Designing a nanobody against a DUF2835 protein

The target is a DUF2835 domain-containing protein from Gammaproteobacteria.

Target sequence: MNNTTTNSTYYFFSINVPYSQCEALYSPSAPNVVLVADNGVKVQVPTSRLRQFITSQGVKGRFRMTVNAQLKIVAFERVR

Starting nanobody, numbered sequentially along the chain: EVQLVESGGGLVQAGGSLRLSCVASGINSGLKASAWYRQPPGNERDWVATIINSKTYYADSVKGRFTVSRDNAKNTLYLQMNSLEPEDTATYYCWDQDRLIWGQGTLVTVSS

The two are predicted to dock like this:
Amino acid sequence: MNNTTTNSTYYFFSINVPYSQCEALYSPSAPNVVLVADNGVKVQVPTSRLRQFITSQGVKGRFRMTVNAQLKIVAFERVR
Amino acid sequence: EVQLVESGGGLVQAGGSLRLSCVASGINSGLKASAWYRQPPGNERDWVATIINSKTYYADSVKGRFTVSRDNAKNTLYLQMNSLEPEDTATYYCWDQDRLIWGQGTLVTVSS
Repeated sequence: MNNTTTNSTYYFFSINVPYSQCEALYSPSAPNVVLVADNGVKVQVPTSRLRQFITSQGVKGRFRMTVNAQLKIVAFERVR
Repeated sequence: EVQLVESGGGLVQAGGSLRLSCVASGINSGLKASAWYRQPPGNERDWVATIINSKTYYADSVKGRFTVSRDNAKNTLYLQMNSLEPEDTATYYCWDQDRLIWGQGTLVTVSS
């Protein structure tokens, strides 16, 4: 790592949305969704980041989003 | 232990068809939310198709050409690929969304 301090920012989301509300995430007309992070901050998240976590029960779990110093999303991961 | 094994890849001429299979082993409750992704050479993994609760969803680039299906008695996910084009060349991966498990991939090469 060539940076003396990391500039990555983490946002955590606790999501529990039933499948019936997740179907819109497959629509090309809705490329982003607004999620509220655990710290209360509203974050616009690309729907492509959520699709791989949609189950028959919807989206359920705790997720970490990693944003670099250029404000780009570099990871979106289920953390349990 | 759950494992996903893809098969059915190979070399095919443009305009041709292939059927990919993904067999899940070590599961008791079948494949409920499953998907196909693909990784073209030198590129990121792209979403192809998803099947959840008997509903199917497709990337725009494959709509009308690809069909995802599932046989729960065999714990197998399928991808029927028709009208193949050279840009469909990729390693195709099976994804179990309920268990968050990737398969090892099967290579599809579409020649002009």

All structures and outcomes here come from a structure prediction model rather than from measurement, and real binding may differ.

The first candidate makes two edits in the binder's CDR3, Q to N at position 97 and D to E at position 98, and the result is a predicted gain. Q97 hydrogen bonds to the backbone of target R51 and I54 and rests against Q52. The shorter N97 keeps those bonds and adds one to the Q52 backbone. Next door, D98 only grazes target T55, while the longer E98 settles against it. Both edits adjust reach while preserving chemistry, and either could account for the gain. This candidate becomes the baseline, the design to which the next edits are made.

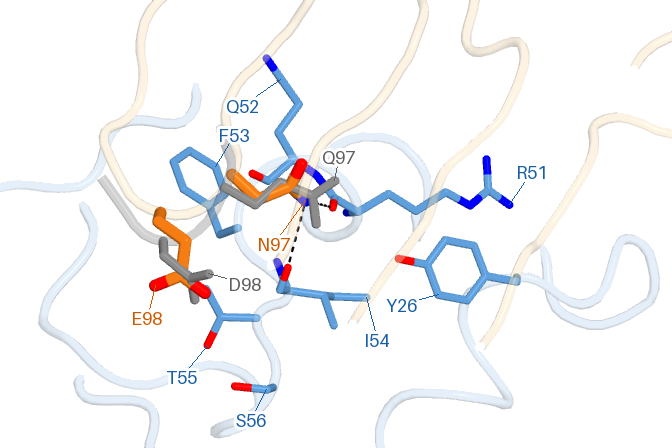
Q to N at position 97 and D to E at position 98 beside target R51 through S56, with old side chains in gray, new ones in orange and target residues in blue. These views use one predicted model apiece and draw its polar contacts as dashes; only those that persist from model to model count as bonds in the text.

The next candidate combines Y to I at position 57, in CDR2, with N to H at position 97. The calculation strongly disfavors it. In the baseline, Y57 lies against target E23 and Y26 and hydrogen bonds to Y19 and E23. Isoleucine has neither the ring nor the hydroxyl, and histidine may be too bulky to reproduce the bonds that N97 makes to the target backbone. The model finds no reliable placement for this binder, so these explanations rest on the old contacts alone.

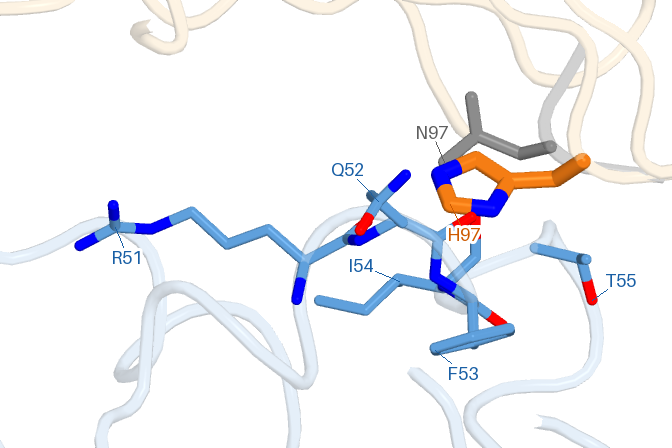
N to H at position 97, overlaid on the baseline's pose near target R51, Q52 and I54.

Y to E at position 57, together with W to Q at position 95 in CDR3, gives a large predicted loss and leaves the binding geometry uncertain. Glutamate would put a negative charge beside target E23, where repulsion is plausible. W95 lies against target Q52 and hydrogen bonds to its backbone. Glutamine can also donate a hydrogen bond, but it cannot supply the broad surface of tryptophan.

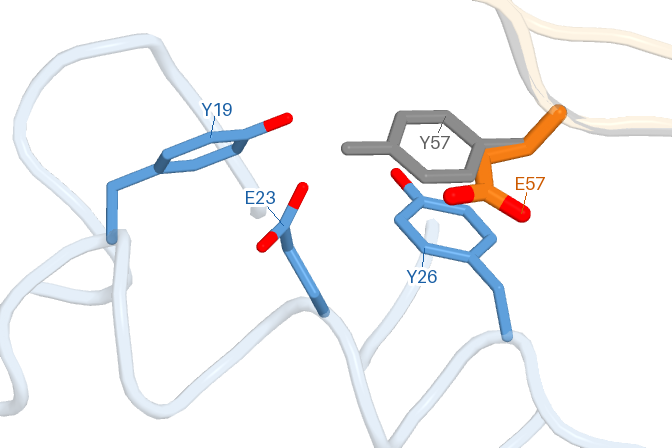
Y to E at position 57, overlaid on the baseline's pose with target Y19, E23 and Y26.

With I to L at position 52 and N to H at position 53, both in CDR2, the modelled interaction gets weaker. I52 touches target Y19, I54 and S56, whereas L52 keeps Y19 and trades the others for T55. N53 only brushes target S56, but H53 sits against Y19 and S56 and hydrogen bonds to the S56 backbone. Elsewhere, binder E98 gains hydrogen bonds to S56, and binder Y57 loses its bond to Y19. The altered fit at position 52 or that lost bond may outweigh the new contacts.

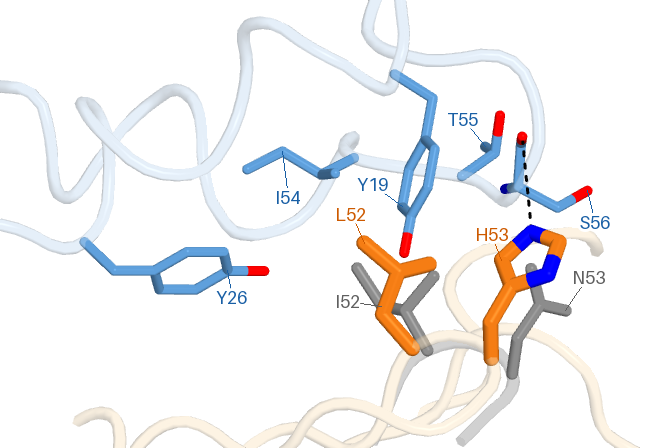
I to L at position 52 and N to H at position 53, with target Y19, I54, T55 and S56.

Y to D at position 57 and E to D at position 98 are heavily disfavored, and the complex has no dependable pose. Aspartate at 57 removes the ring that meets target Y26 and brings an acid close to target E23. The edit at 98 shortens the side chain that reaches target T55, but it only restores the starting residue, which makes position 57 the likelier cause.

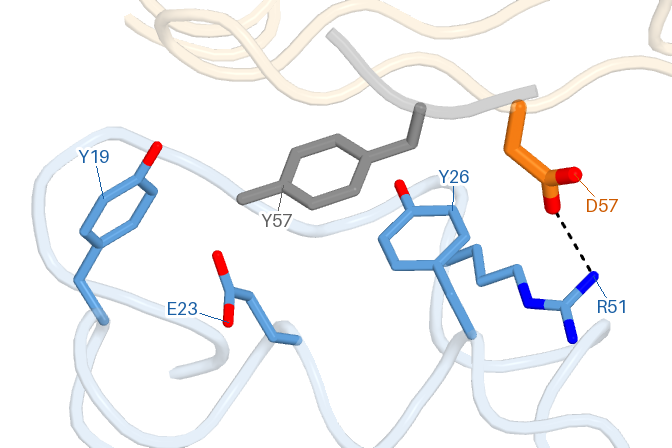
Y to D at position 57, shown with target Y19, E23, Y26 and R51.

Two serine edits follow in CDR2, T to S at position 50 and Y to S at position 57, and the predicted loss is large. Binder T50 and Y57 both lean on target Y26, so the pair strips a methyl group and a whole ring from around that tyrosine. The model cannot place the binder with confidence. Since no charge is added, lost packing is a reasonable explanation, perhaps along with the loss of Y57's hydrogen bonds.

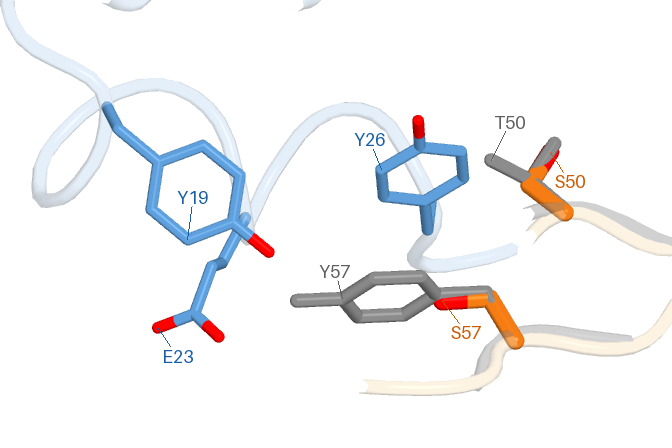
T to S at position 50 and Y to S at position 57, superimposed on the baseline's pose by target Y19, E23 and Y26.

N to H at position 53 is now paired with Y to F at position 57, and the calculation favors the combination. H53 again replaces a glancing contact with packing against target Y19 and S56 and a hydrogen bond to the S56 backbone. Binder E98 again gains bonds to the backbone and side chain of S56. F57 gives up the tyrosine's hydrogen bonds to target Y19 and E23 but stays against E23 and Y26, which suggests that the ring matters more than the hydroxyl.

The gain comes despite lost framework contacts, between binder Y37 and target Q52 and between binder D60 and target P28. Neither edit is tested alone, so the credit belongs to the pair. Both join N97 and E98 in the new baseline.

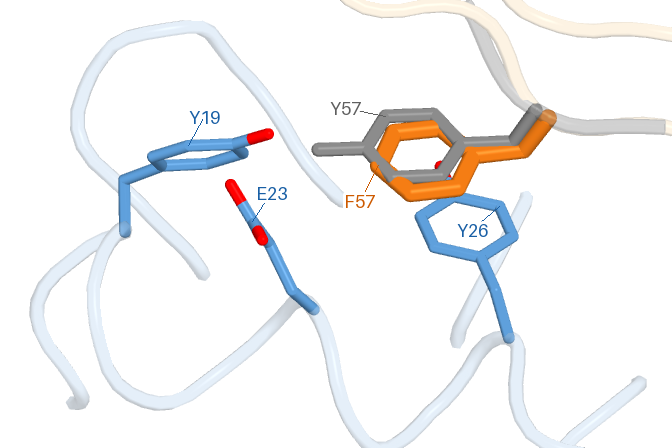
Y to F at position 57 among target Y19, E23 and Y26.

On this baseline, I to L at position 52 and H to F at position 53 make the modelled interaction much weaker. I52 now spans target Y19, I54, T55 and S56, while L52 meets only Y26 and I54. F53 covers target Y19, T55 and S56, but its ring has no nitrogen to bond with the S56 backbone. Binder E98 also loses its bonds to S56, and binder A33 loses contact with target T55. Nonpolar contact seems a poor substitute for the polar network around S56, though the leucine may share the blame.

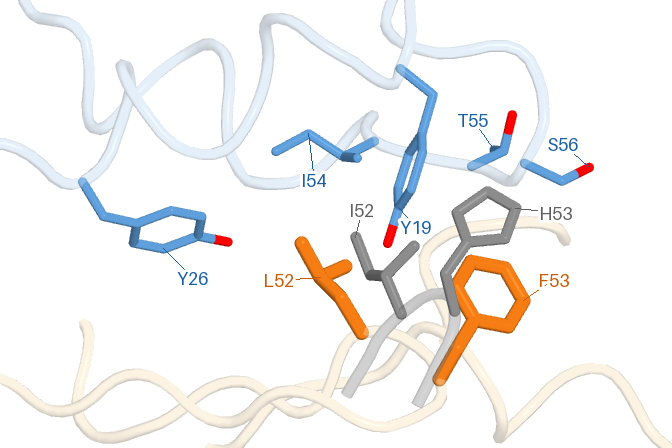
I to L at position 52 and H to F at position 53, with target Y19, Y26 and I54 through S56.

A to F at position 33, in CDR1, plus I to L at position 52 is a predicted loss. The small A33 touches only target T55, and F33 extends to Y19 and S56 as well. However, L52 retains only target I54, and binder H53 loses its hold on Y19 and S56, including the backbone hydrogen bond. The new ring appears to take up surface that CDR2 was already using.

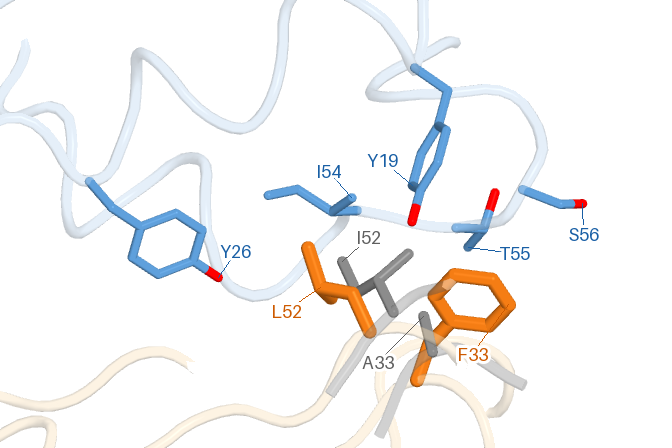
A to F at position 33 and I to L at position 52, near target Y19, I54, T55 and S56.

Another candidate joins A to F at position 33 with G to N at position 30, also in CDR1, and it is disfavored. Position 30 makes no lasting contact with the target before or after. F33 spreads over target Y19, I54, T55 and S56, while binder I52 loses I54 and binder H53 loses Y19 and its bond to S56. New contacts from binder Y37 to target Q52, and a salt bridge from binder E44 to target R49, do not make up the difference. Both F33 candidates cost CDR2 some of its contacts, which points to crowding.

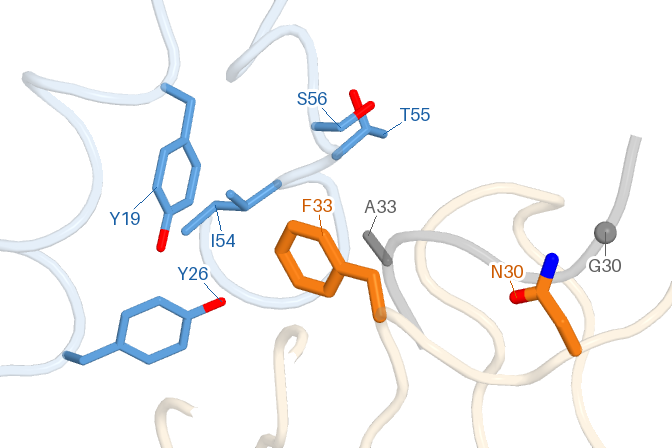
A to F at position 33 and G to N at position 30, shown with target Y19 and I54 through S56.

T to R at position 50 and L to T at position 100, in CDR3, produce a large predicted loss with no trustworthy pose. Arginine puts a long, charged chain where the compact T50 meets target Y26, and target R51 could repel it. Threonine at 100 is shorter and more polar than the leucine that lies against target F53 and R78. Either change could undo the fit.

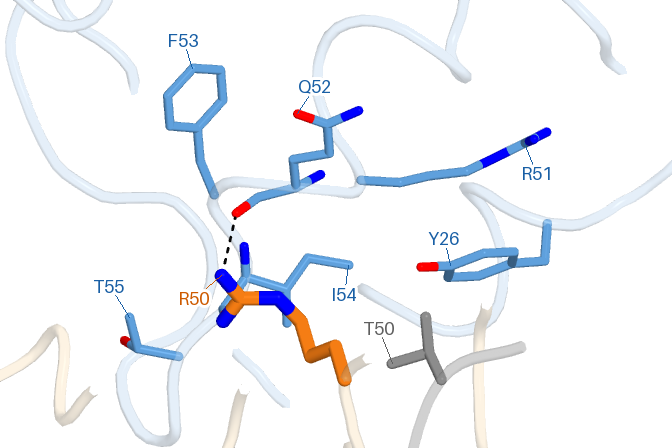
T to R at position 50, with target Y26 and R51 through T55.

When CDR1 takes K to G at position 32 and A to R at position 33, the modelled interaction gets far weaker, and the binder's position becomes uncertain. Glycine removes the side chain that rests on target S56 and may loosen the loop. Arginine must fit where only a methyl group meets target T55. This agrees with the idea that position 33 has little room, although it does not isolate that effect.

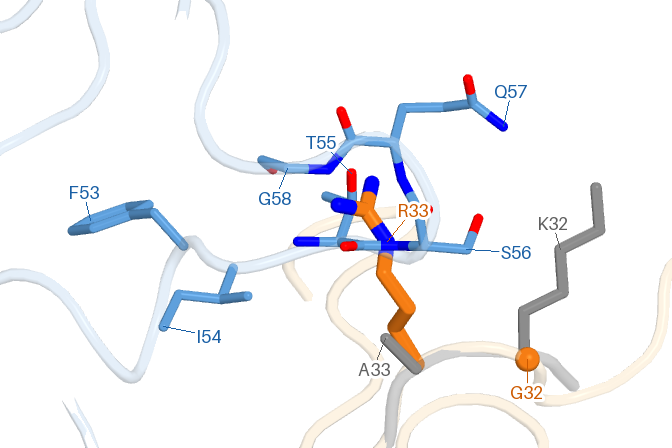
K to G at position 32 and A to R at position 33, laid over the baseline's pose beside target F53 through G58.

F to M at position 57 with L to K at position 100 is strongly disfavored by the calculation. Methionine is hydrophobic, but it lacks the flat face that F57 presents to target E23 and Y26. Lysine brings a positive charge to the spot where L100 meets target F53 and the similarly charged R78. Both are plausible penalties, but there is no reliable structure in which to check them.

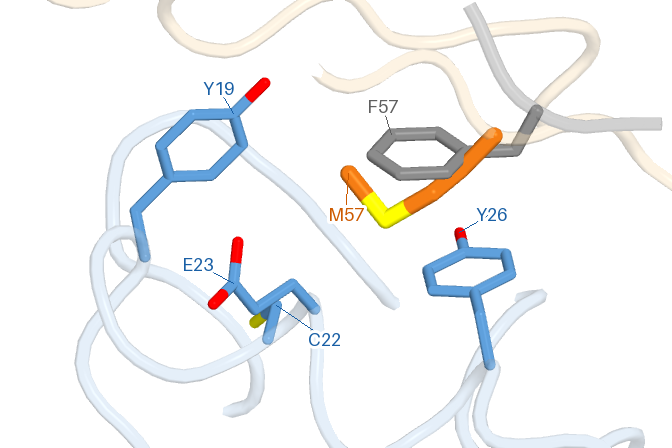
F to M at position 57 alongside target Y19, C22, E23 and Y26.

K to D at position 32 and E to D at position 98 leave the prediction essentially unchanged. D32 only skims target S56, where K32 made fuller contact, but binder A33 now touches that serine. D98 no longer lies against target T55, yet keeps the hydrogen bonds to the backbone and side chain of S56. Either acid seems able to serve there, and the lysine looks dispensable in this pairing. With no clear gain, the baseline keeps K32 and E98.

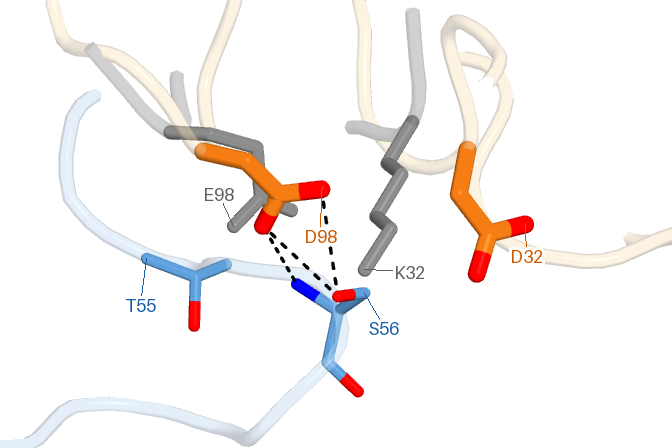
K to D at position 32 and E to D at position 98, next to target T55 and S56.

Pairing I to F at position 52 with E to D at position 98 brings a large predicted loss, and the model does not settle on a pose. D98 is tolerated in the previous candidate, so suspicion falls on position 52. Isoleucine fits among target Y19, I54, T55 and S56, and a rigid phenyl ring may be too large for that space. Since the leucine candidates also lose ground, shape probably matters here as well as hydrophobicity.

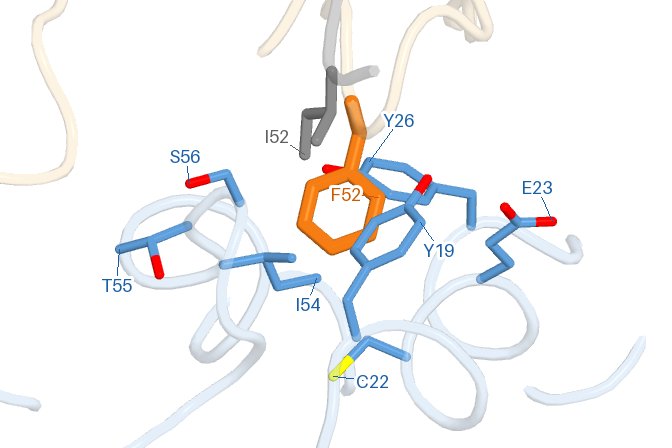
I to F at position 52, overlaid on the baseline's pose among target Y19, Y26, I54, T55 and S56.

T to I at position 50 and K to I at position 55, both in CDR2, greatly weaken the modelled interaction. K55 lies along target E23 and forms a salt bridge with it, which isoleucine cannot do. At position 50, isoleucine keeps threonine's branching but adds bulk and removes a hydroxyl beside target Y26. No convincing pose emerges, and the two effects cannot be separated.

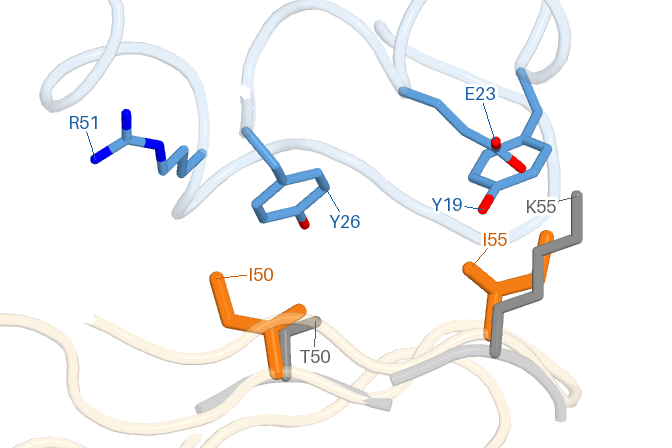
T to I at position 50 and K to I at position 55, superimposed on the baseline's pose with target Y19, E23, Y26 and R51.

A candidate with T to A at position 50 and F to Y at position 57 is sharply disfavored and cannot be placed reliably. Tyrosine at 57 supports a defined interface in earlier designs, so its return seems unlikely to explain so large a drop alone. Alanine offers target Y26 less surface than threonine does, making it the stronger suspect, though the restored hydroxyl may contribute.

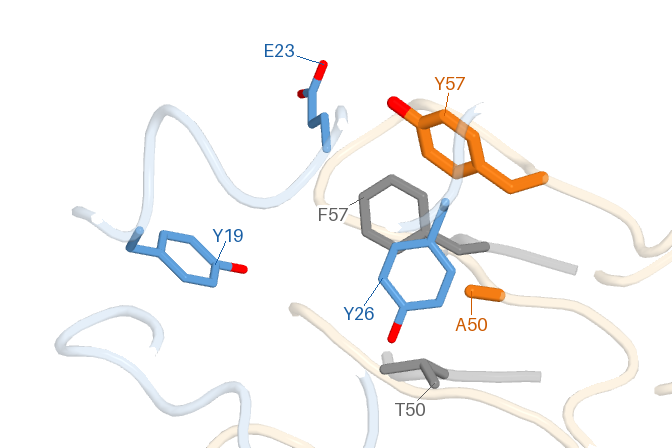
T to A at position 50 and F to Y at position 57, near target Y19, E23 and Y26.

For H to Q at position 53 with K to I at position 55, the predicted loss is large and the arrangement of the complex is unclear. Glutamine can form hydrogen bonds, but it lacks the ring that H53 sets against target Y19 and S56. Isoleucine again removes the positive partner of target E23, so the candidate probably gives up both packing and charge pairing.

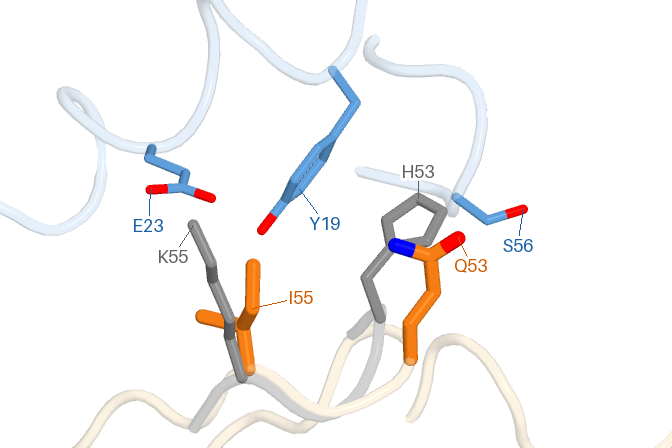
H to Q at position 53 and K to I at position 55, laid over the baseline's pose by target Y19, E23 and S56.

K to I at position 55 and F to V at position 57 make the modelled interaction far weaker, again without a dependable pose. Both original residues touch target E23. Isoleucine forfeits the salt bridge, and valine is probably too short to cover E23 and Y26 as the ring does. Every candidate with I55 fares badly, although each carries another edit as well.

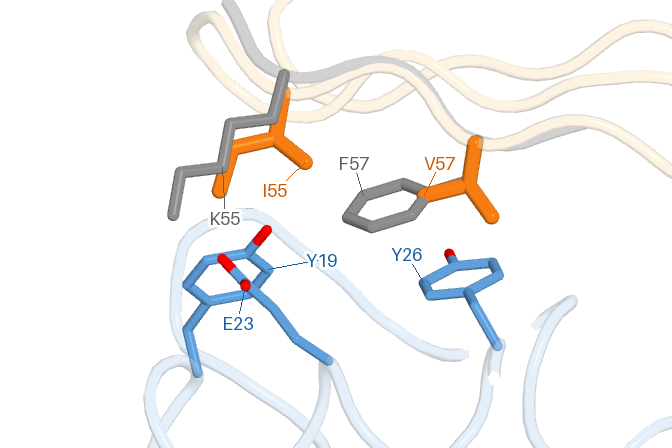
K to I at position 55 and F to V at position 57, overlaid on the baseline's pose with target Y19, E23 and Y26.

The best design overall carries N to H at position 53, Y to F at position 57, Q to N at position 97 and D to E at position 98. The calculation favors it by a wide margin over the starting nanobody, and its interface is predicted with moderate confidence.

Final sequence: EVQLVESGGGLVQAGGSLRLSCVASGINSGLKASAWYRQPPGNERDWVATIIHSKTFYADSVKGRFTVSRDNAKNTLYLQMNSLEPEDTATYYCWDNERLIWGQGTLVTVSS

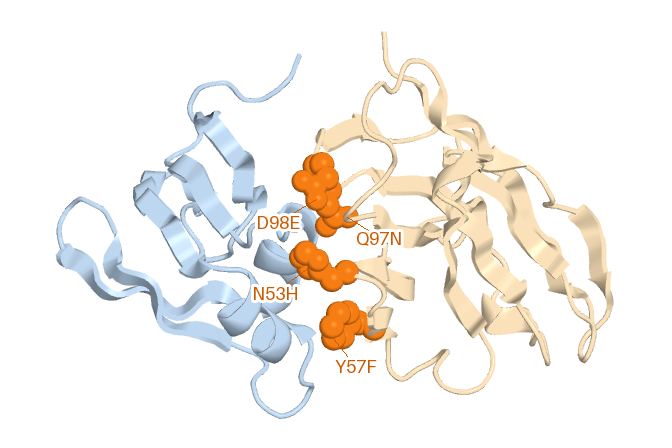
The whole final complex, with the target in pale blue, the binder in pale orange and the side chains that differ from the start as orange spheres.

The predictions favor a binder that serves two neighboring parts of this target. The helical patch of target Y19, E23 and Y26 calls for well-fitted packing and a complementary charge. On the binder, that means an aromatic ring at position 57, with phenylalanine in the best design, T50 and the framework residue W47 against Y26, and K55 opposite E23. Binder I52 and H53 link this patch to the target's loop, one with a compact branched chain and the other with a ring that can hydrogen bond.

The target stretch from R51 to S56 offers backbone groups to polar partners. Here the favored binder uses W95 and N97, with an acid at position 98 for S56, a small A33 against T55, and the hydrophobic L100 against F53 and nearby R78. Binder positions 32 and 98 show some tolerance.

Because the edits come in pairs, these preferences are inferences, and W47 is never varied. Within those limits, the predictions argue against nonaromatic residues at 57, bulk at 33, reshaping 50 or 52, removing the charge at 55, polar residues at 100, and trading the hydrogen bonds around target S56 for more nonpolar contact.